The target is a putative bacterial pterin-4-alpha-carbinolamine dehydratase: MVGRRGQEGAMAADEDTIEPPHGWELTGDRLHRELEFADFTEAFAFMTRVAAEAERMDHHPDWSNSYNTVTIDLVSHDAGGLTSRDQALAEAINSLVDAPDDV

The starting binder is a nanobody: QVQLQESGGGLVQPGGSLRLSCAASGRTVSIITMGWFRQAPGKGREFVASIILVLGVTDYTDSVKGRFTISRDNAKNTMYLQMNNLKPEDTATYYCARKRLGAKPRSEEGYDHWGQGTQVTVSS

In silico complex, binder last:
């Protein structure tokens, strides 16, 4: 899996052509999202689910939590910008957030 | 889609106990918080208890504190409601539901996937 640069960040599909997944904003070569939850424990439970996804994918967010708010930035530091790994993690996070009828 | 199925209801004498189960299937990864609600004949649906599945953090309406315990088995995608010291006032159809992220845990409007309900009758 690792080292497949052509699949993860194909040169023609770099940040110039990547459309942000639903719910994400392209900001300064990053995918950005802010999420609000009912309280701290729900926010932390959500982060716990994201952490499991990130570890399985070996791709981790730059993120923070303040009480009921989680701020997430996705970027591939080794590539100096966005790659398919960022898109994949954004979509995995969307699966945790979006209702089944949200498409 | 998330599907929820309650079981374990029945007829019980005052002071008795029942254990309700709610089995989840489908897109279970999207389930972070689940709750139990109940509806007595002629009344609206009211909050009973909720649990944040991965953390086990619980909340209860005052009238059931000390008598009801919500719990879960994450490996089986199943939530439980242990009901002890049952009273005639606990007679209702009990529903399990999944809470939408960000919604208040005690308001039925914050829940968007409901089971079919299981009847609990406490005979006086």
């Amino acid at each position: 899996m690792v080292g497949r640069r052509g699949q993860e960040g194909a040169m023609a599909a770099d940040e110039d052509t990547i459309e942000p997944p639903h719910g994400w904003e392209l900001t300064g070569d990053r995918l950005h999202r802010e999420l609000e939850f009912a309280d701290f424990t729900e926010a932390f439970a959500f982060m716990t689910r994201v952490a499991a996804e990130a570890e399985r994918m070996d791709h981790h967010p730059d993120w923070s939590n303040s009480y009921n708010t989680v701020t997430i930035d996705l970027v591939s530091h080794d590539a100096g910008g966005l790659t398919s790994r960022d898109q994949a993690l954004a979509e995995a996070i969307n699966s945790l957030v979006d209702a089944p009828d949200d498409v | 889609q998330v599907q929820l199925q309650e079981s374990g209801g029945g007829l019980v004498q005052p002071g008795g106990s029942l254990r309700l189960s709610c089995a989840a299937s489908g897109r279970t990864v999207s389930i972070i918080t689940m709750g139990w609600f109940r509806q007595a004949p002629g009344k609206g649906r009211e909050f009973v208890a909720s649990i944040i599945l991965v953390l086990g953090v619980t909340d209860y309406t005052d009238s059931v504190k000390g008598r009801f315990t919500i719990s879960r088995d994450n490996a089986k995608n199943t939530m439980y409601l242990q009901m002890n010291n049952l009273k005639p006032e606990d007679t209702a159809t009990y529903y399990c539901a999944r809470k939408r992220l960000g919604a208040k845990p005690r308001s039925e409007e914050g829940y968007d996937h409901w089971g079919q309900g299981t009847q609990v009758t406490v005979s006086s």

The site on the target comprises a helical face from T41 to R49, the helical residues S95 to V97, strand residue E36, and loop residues including F37 and P100. At the start, the binder's CDR1 lies against target F46, R49 and S95, and its CDR2 covers T41, F44, A45 and T48. In CDR3, binder K99 forms a salt bridge with target E42, while L101 reaches F37 and V97. Numbering is sequential along each chain and follows no antibody scheme. All structures and outcomes here are computed predictions, not assay results. Each design applies its swaps to the binder in the best design so far and is compared with it.

The first design, L55K/R98F, is predicted to diminish binding sharply. Binder L55 in CDR2 had rested against target T41, F44 and A45, while R98 in CDR3 only grazed A99 and P100. The variant cannot be placed with confidence, so its new contacts are unknown. A charged lysine may suit that largely nonpolar patch poorly, although R98F could also be responsible.

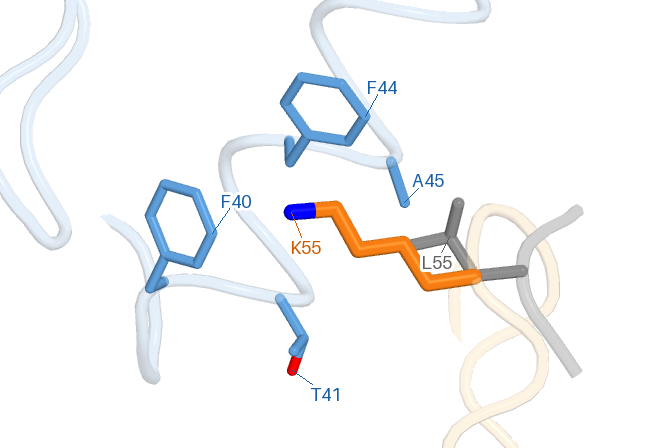
L55K on the earlier pose near target T41, F44 and A45, with the old side chain gray, the new one orange and target residues blue. The close-ups each come from a single predicted structure, whose polar contacts are dashed; the text goes by what most predictions agree on, which may be fewer bonds.

With V29L/K104R, predicted binding is essentially unchanged. Binder V29 in CDR1 had brushed target R49 and L96, and the longer leucine adds only a glancing contact with E53. Neither lysine nor arginine at CDR3 position 104 engages the target consistently. The starting binder remains the best design so far.

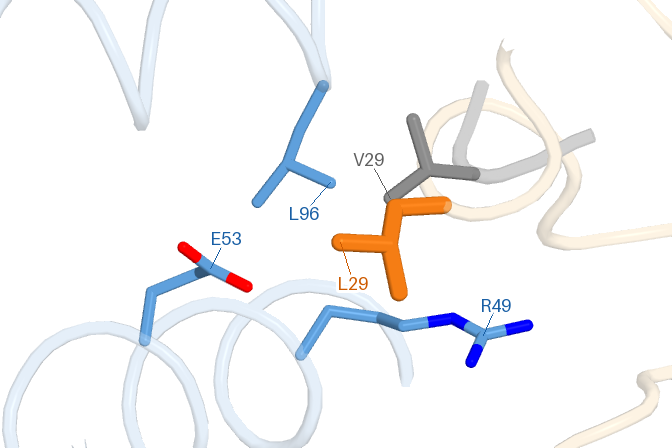
V29L beside target R49, E53 and L96.

V29L/I32Y is predicted to be strongly deleterious. Binder I32 in CDR1 had sat against target F46 and R49, and the variant has no reliable binding geometry. Since V29L was just tolerated, the tyrosine or its pairing with leucine is suspect. Enlarging both neighbors at once may crowd the loop.

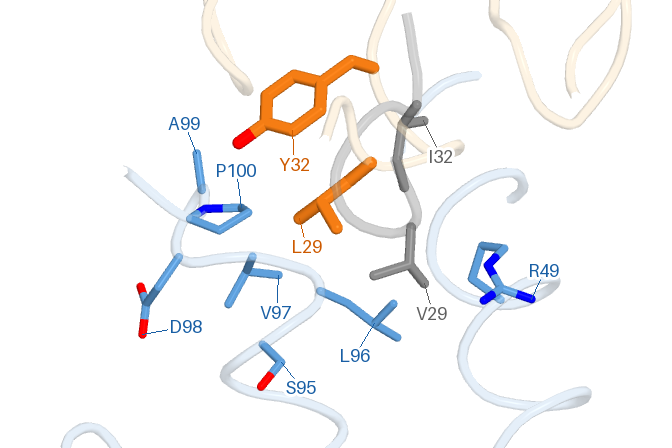
V29L/I32Y with target R49 and the stretch from S95 to P100.

For T33L/G102S, predicted binding is greatly reduced. Binder T33 had lightly touched target E42, and the backbone of G102 had hydrogen-bonded to the same glutamate. No trustworthy pose emerges. Glycine permits close approaches and backbone angles that other residues resist, so serine may disturb that bond, though the larger leucine could also crowd E42.

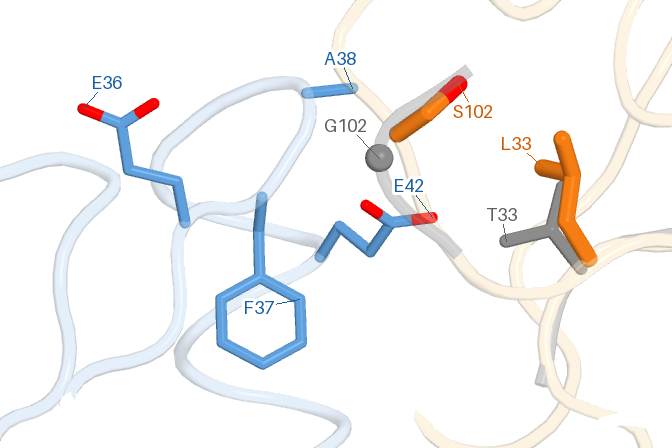
T33L/G102S on the earlier pose near target F37, A38 and E42.

V29T/L55Y is predicted to boost binding. Binder Y55 keeps leucine's contacts with target F44 and A45, gives up T41 and adds a hydrogen bond to T48. Tyrosine plausibly suits this spot because its ring covers nonpolar surface while its hydroxyl can reach a polar partner. T29, like valine, only skims R49 and L96, and binder I52 gains contact with E42. The contacts point toward Y55, without isolating its effect. Both swaps are carried forward in the new best design so far.

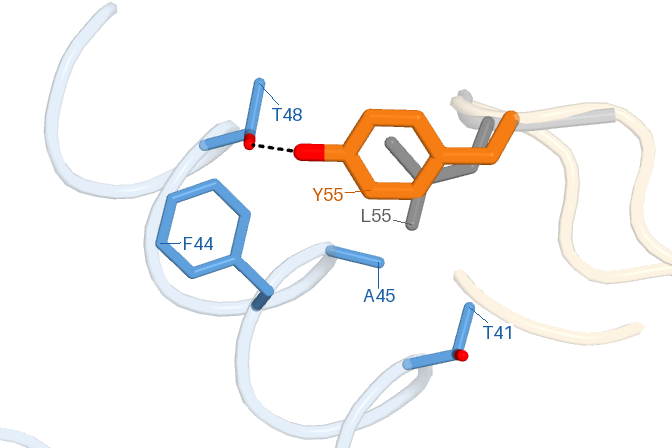
L55Y among target T41, F44, A45 and T48.

L53Y/G102L is predicted to diminish binding severely. Binder L53 in CDR2 had made only marginal contact with target R49, whereas G102 supplied its backbone bond to E42. The modelled complex is too uncertain to interpret. This result again fits a need for glycine at 102, but the added bulk at 53 may contribute.

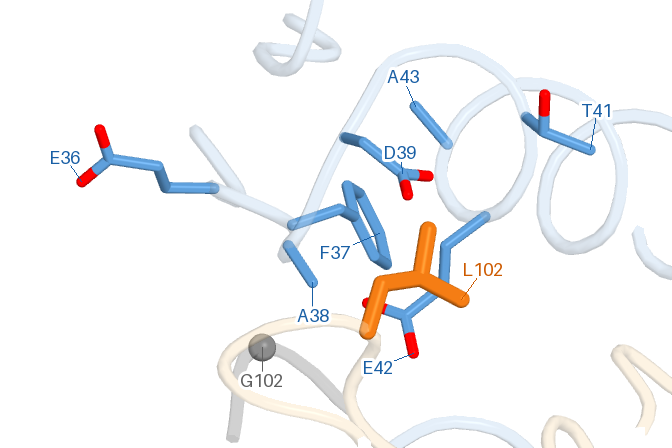
G102L on the earlier pose near target F37, A38 and E42.

The design I31K/L101I is predicted to be highly deleterious. Binder I31 had hydrogen-bonded through its backbone to target R49, and L101 had nestled against F37, E42 and V97. No dependable arrangement is found. Lysine could retain a backbone bond in principle, but it may bring an unwelcome positive charge near R49. The altered branching at 101 cannot be judged separately here.

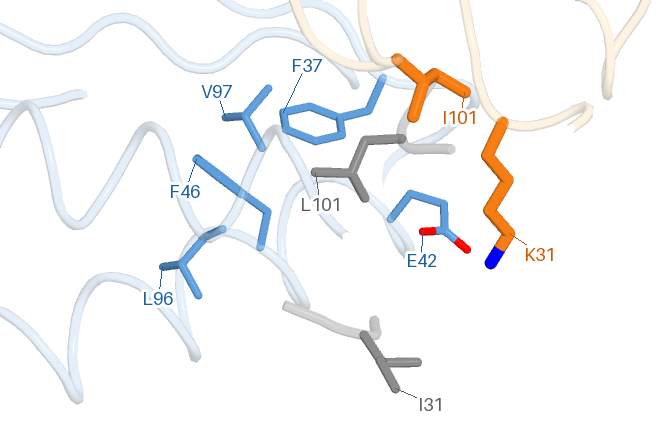
I31K/L101I with target F37, E42, F46, L96 and V97.

With I32Y/G102S, predicted binding is much reduced. In the best design so far, binder I32 contacts target F46 and G102 bonds to E42, but the variant's position on the target is unresolved. Each swap has already appeared in an unfavorable pair, so either could account for the loss.

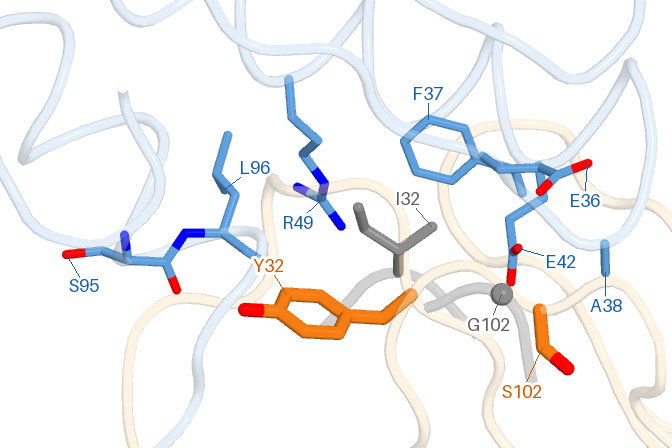
I32Y/G102S on the earlier pose near target F37, E42, R49 and L96.

I31Y/R98L is predicted to diminish binding greatly. It alters binder I31, whose backbone bonded to target R49, and R98, which scarcely reached A99. There is no credible pose from which to read new contacts. These side chains may help shape their loops, a role that contacts with the target would not reveal.

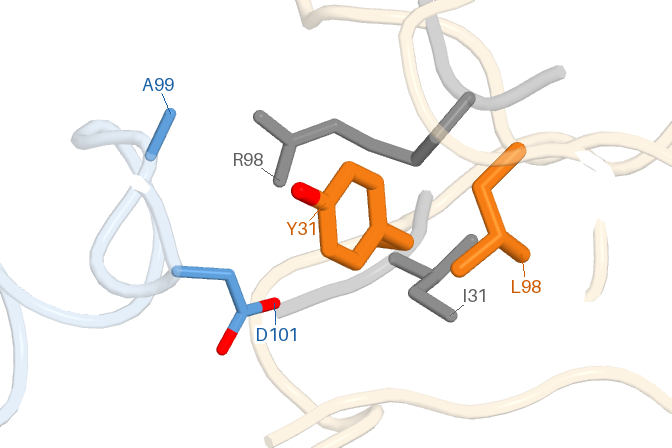
I31Y/R98L with target A99 and D101.

For R27T/I32L, predicted binding is reduced. Binder R27 in CDR1 had loosely touched target S95 and D98 to P100, and the shorter threonine makes no lasting contact. L32 retains F46 and adds R49, but binder I52 and L101 both lose contact with E42. Those losses, or the removal of a positive charge near D98, may outweigh the gain.

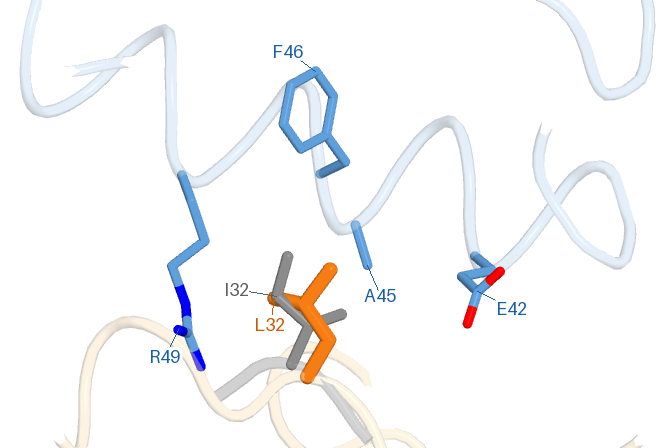
I32L beside target E42, A45, F46 and R49.

I52Y/Y55P is predicted to be very deleterious. Binder I52 in CDR2 had lain against target T41 and E42, and Y55 had covered F44 and A45 while bonding to T48. The variant finds no convincing placement. Proline cannot supply that side-chain bond and restricts the backbone, while tyrosine may be too large for position 52.

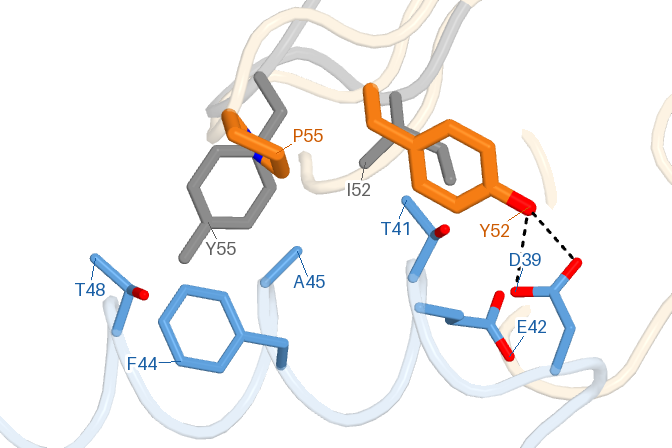
I52Y/Y55P near target T41, E42, F44, A45 and T48.

With Y55V/G102Y, predicted binding is again sharply reduced, and the pose is uncertain. Valine at binder position 55 lacks the reach and hydroxyl that let tyrosine engage target F44, A45 and T48. Meanwhile, a large ring replaces the glycine whose backbone met E42. Either change could plausibly disrupt the interface.

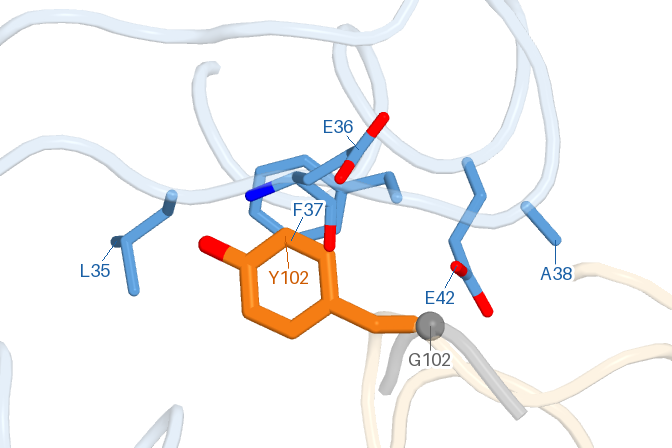
G102Y on the earlier pose near target E36, F37, A38 and E42.

I32Y/L101I is predicted to boost binding. Where binder I32 contacted target F46, Y32 spans A45, F46 and R49 and hydrogen-bonds to the backbone of L96. It thus bridges both helical parts of the site. I101 keeps F37 and V97 but releases E42, as does binder I52, and T29 gains a hydrogen bond to the backbone of S95. Both swaps appeared earlier in unfavorable designs, so those losses may reflect their partners or the surrounding sequence. The pair is kept, making this the best design so far.

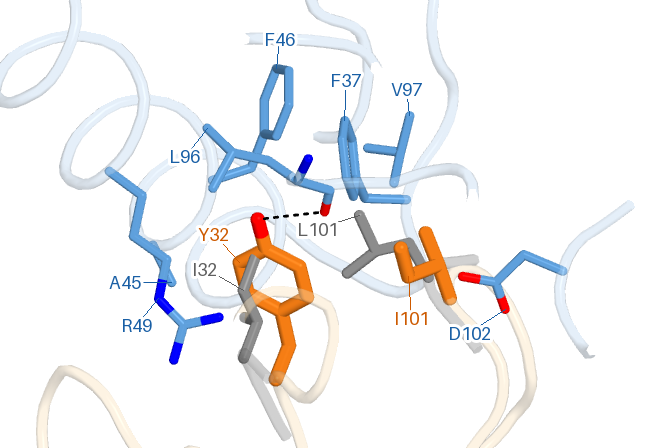
I32Y/L101I among target F37, A45, F46, R49, L96 and V97.

T29L/V57I is predicted to diminish binding markedly. Binder T29 had bonded through its backbone to target R49 and also to the backbone of S95, while V57 in CDR2 touched T41. The variant yields no reliable complex. Leucine was tolerated in place of valine, but here it displaces a hydroxyl-bearing residue from a hydrogen-bonded setting, which may cost more. An effect of V57I remains possible.

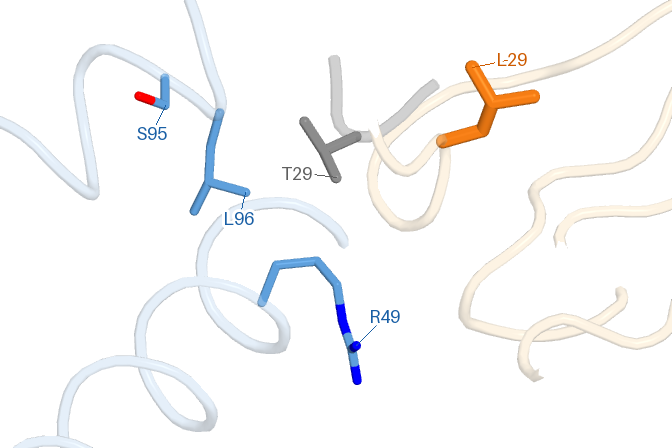
T29L beside target R49, S95 and L96.

For I52Q/K104R, predicted binding is improved. Binder Q52 contacts target T41 just as isoleucine did, and R104, like lysine, has no stable partner. Elsewhere, binder S30 gains contact with L96, R27 loses a hydrogen bond to the backbone of D98, and V57 leaves T41. These contacts do not clearly explain the gain. A polar amide may suit the surroundings of T41 and E42, and K104R was earlier part of a neutral pair, but neither swap is isolated. Both enter the best design so far.

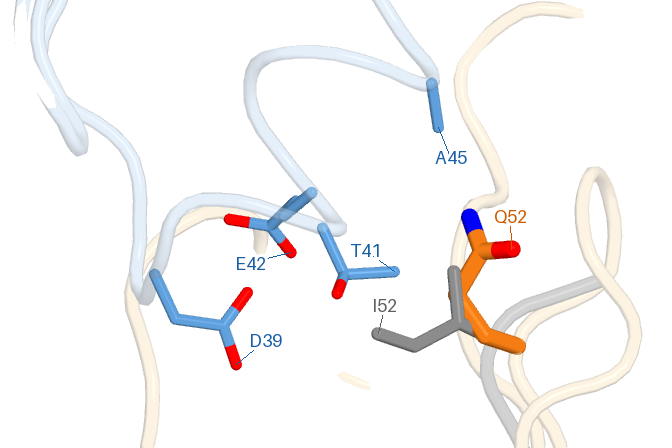
I52Q near target D39, T41, E42 and A45.

T29L/S107G is predicted to be strongly deleterious. The pose shifts, and binder L29 no longer holds the target, forfeiting threonine's bonds to R49 and S95. Binder S30 leaves L96 and V97, while I31 trades its backbone bond to R49 for looser-fitting or less specific contacts with R49, L96 and V97. CDR3 position 107 has no persistent contact before or after. CDR1 appears to have slipped, although glycine's flexibility could also play a part.

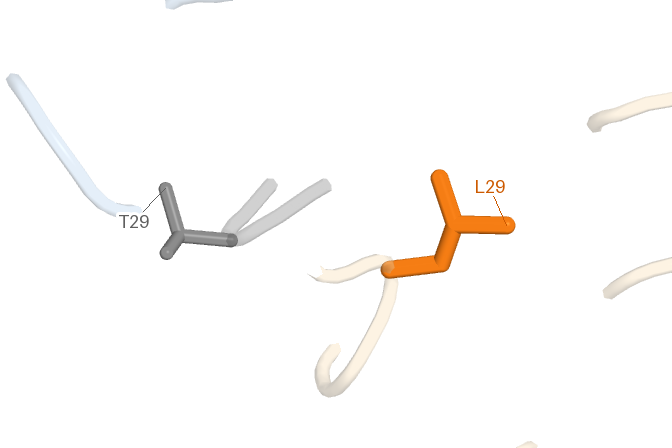
T29L, with the old binder laid onto the new pose and no target residue close enough to be drawn.

With T29L/P105T, predicted binding is greatly reduced. Binder P105 in CDR3 had no regular target contact, though it may stiffen the loop, and T29 had secured CDR1 to target R49 and S95. The variant's placement is doubtful. T29L has now accompanied large losses with different partners, making it the likely common cause in this sequence background.

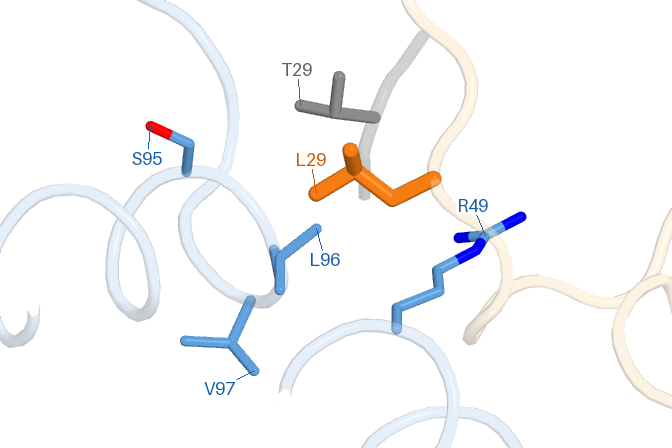
T29L on the earlier pose near target R49, S95, L96 and V97.

Y32I/I101L is predicted to diminish binding. Restoring the original residues leaves binder I32 against target A45, F46 and R49, but without the hydrogen bond to L96. L101 regains E42, Q52 reaches A45 and V57 returns to T41. However, T29 loses its bond to S95, and S30 separates from L96 and V97. This reversal supports the Y32/I101 pair and suggests that holding CDR1 against S95 to V97 matters more than the contacts recovered.

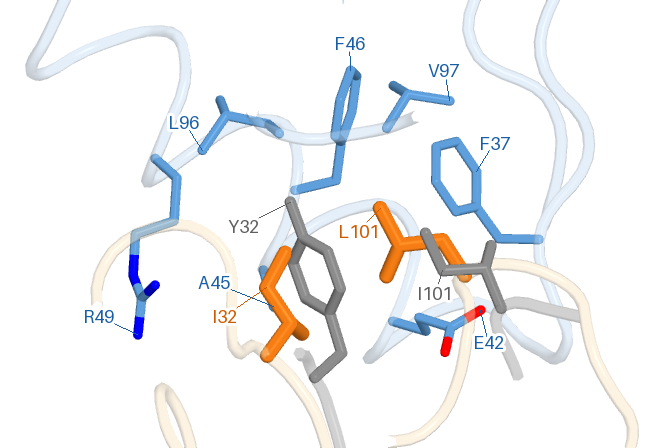
Y32I/I101L among target F37, E42, F46, R49, L96 and V97.

The best design overall carries V29T/I32Y/I52Q/L55Y/L101I/K104R. Its predicted binding is greatly improved over the start, and its modelled interface is moderately confident. Its sequence is: QVQLQESGGGLVQPGGSLRLSCAASGRTTSIYTMGWFRQAPGKGREFVASIQLVYGVTDYTDSVKGRFTISRDNAKNTMYLQMNNLKPEDTATYYCARKRIGARPRSEEGYDHWGQGTQVTVSS

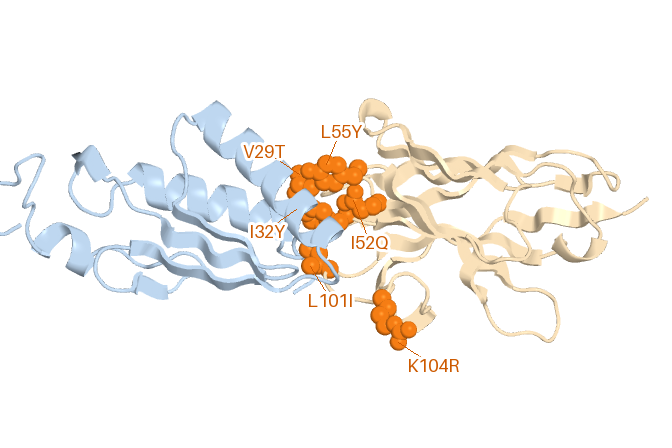
The whole final complex, with the target pale blue, the binder pale orange and side chains that differ from the start as orange spheres.

Against this target, the predictions favor tyrosines that combine broad contact with a hydrogen bond. Binder Y55 covers target F44 and A45 and bonds to T48, with the small nonpolar V54 alongside. Binder Y32, paired with I101, covers A45, F46 and R49 and bonds to the backbone of L96. The rest of CDR1 is favored with small polar residues at 29 and 30, against target S95 to V97, and with the backbones of T29 and I31 bonded to R49.

Around target T41 and E42, the preferred binder has a polar Q52, a positive K99 for the salt bridge and G102 for the backbone bond. A branched nonpolar side chain at binder position 101 meets target F37 and V97.

The predictions argue against replacing G102, putting leucine in place of T29 once CDR1 is hydrogen-bonded, or using lysine, proline or valine at 55. Swaps at binder I31 and R98 also appear only in unfavorable designs. Because every swap came with a partner, these preferences are best supported in the combinations described.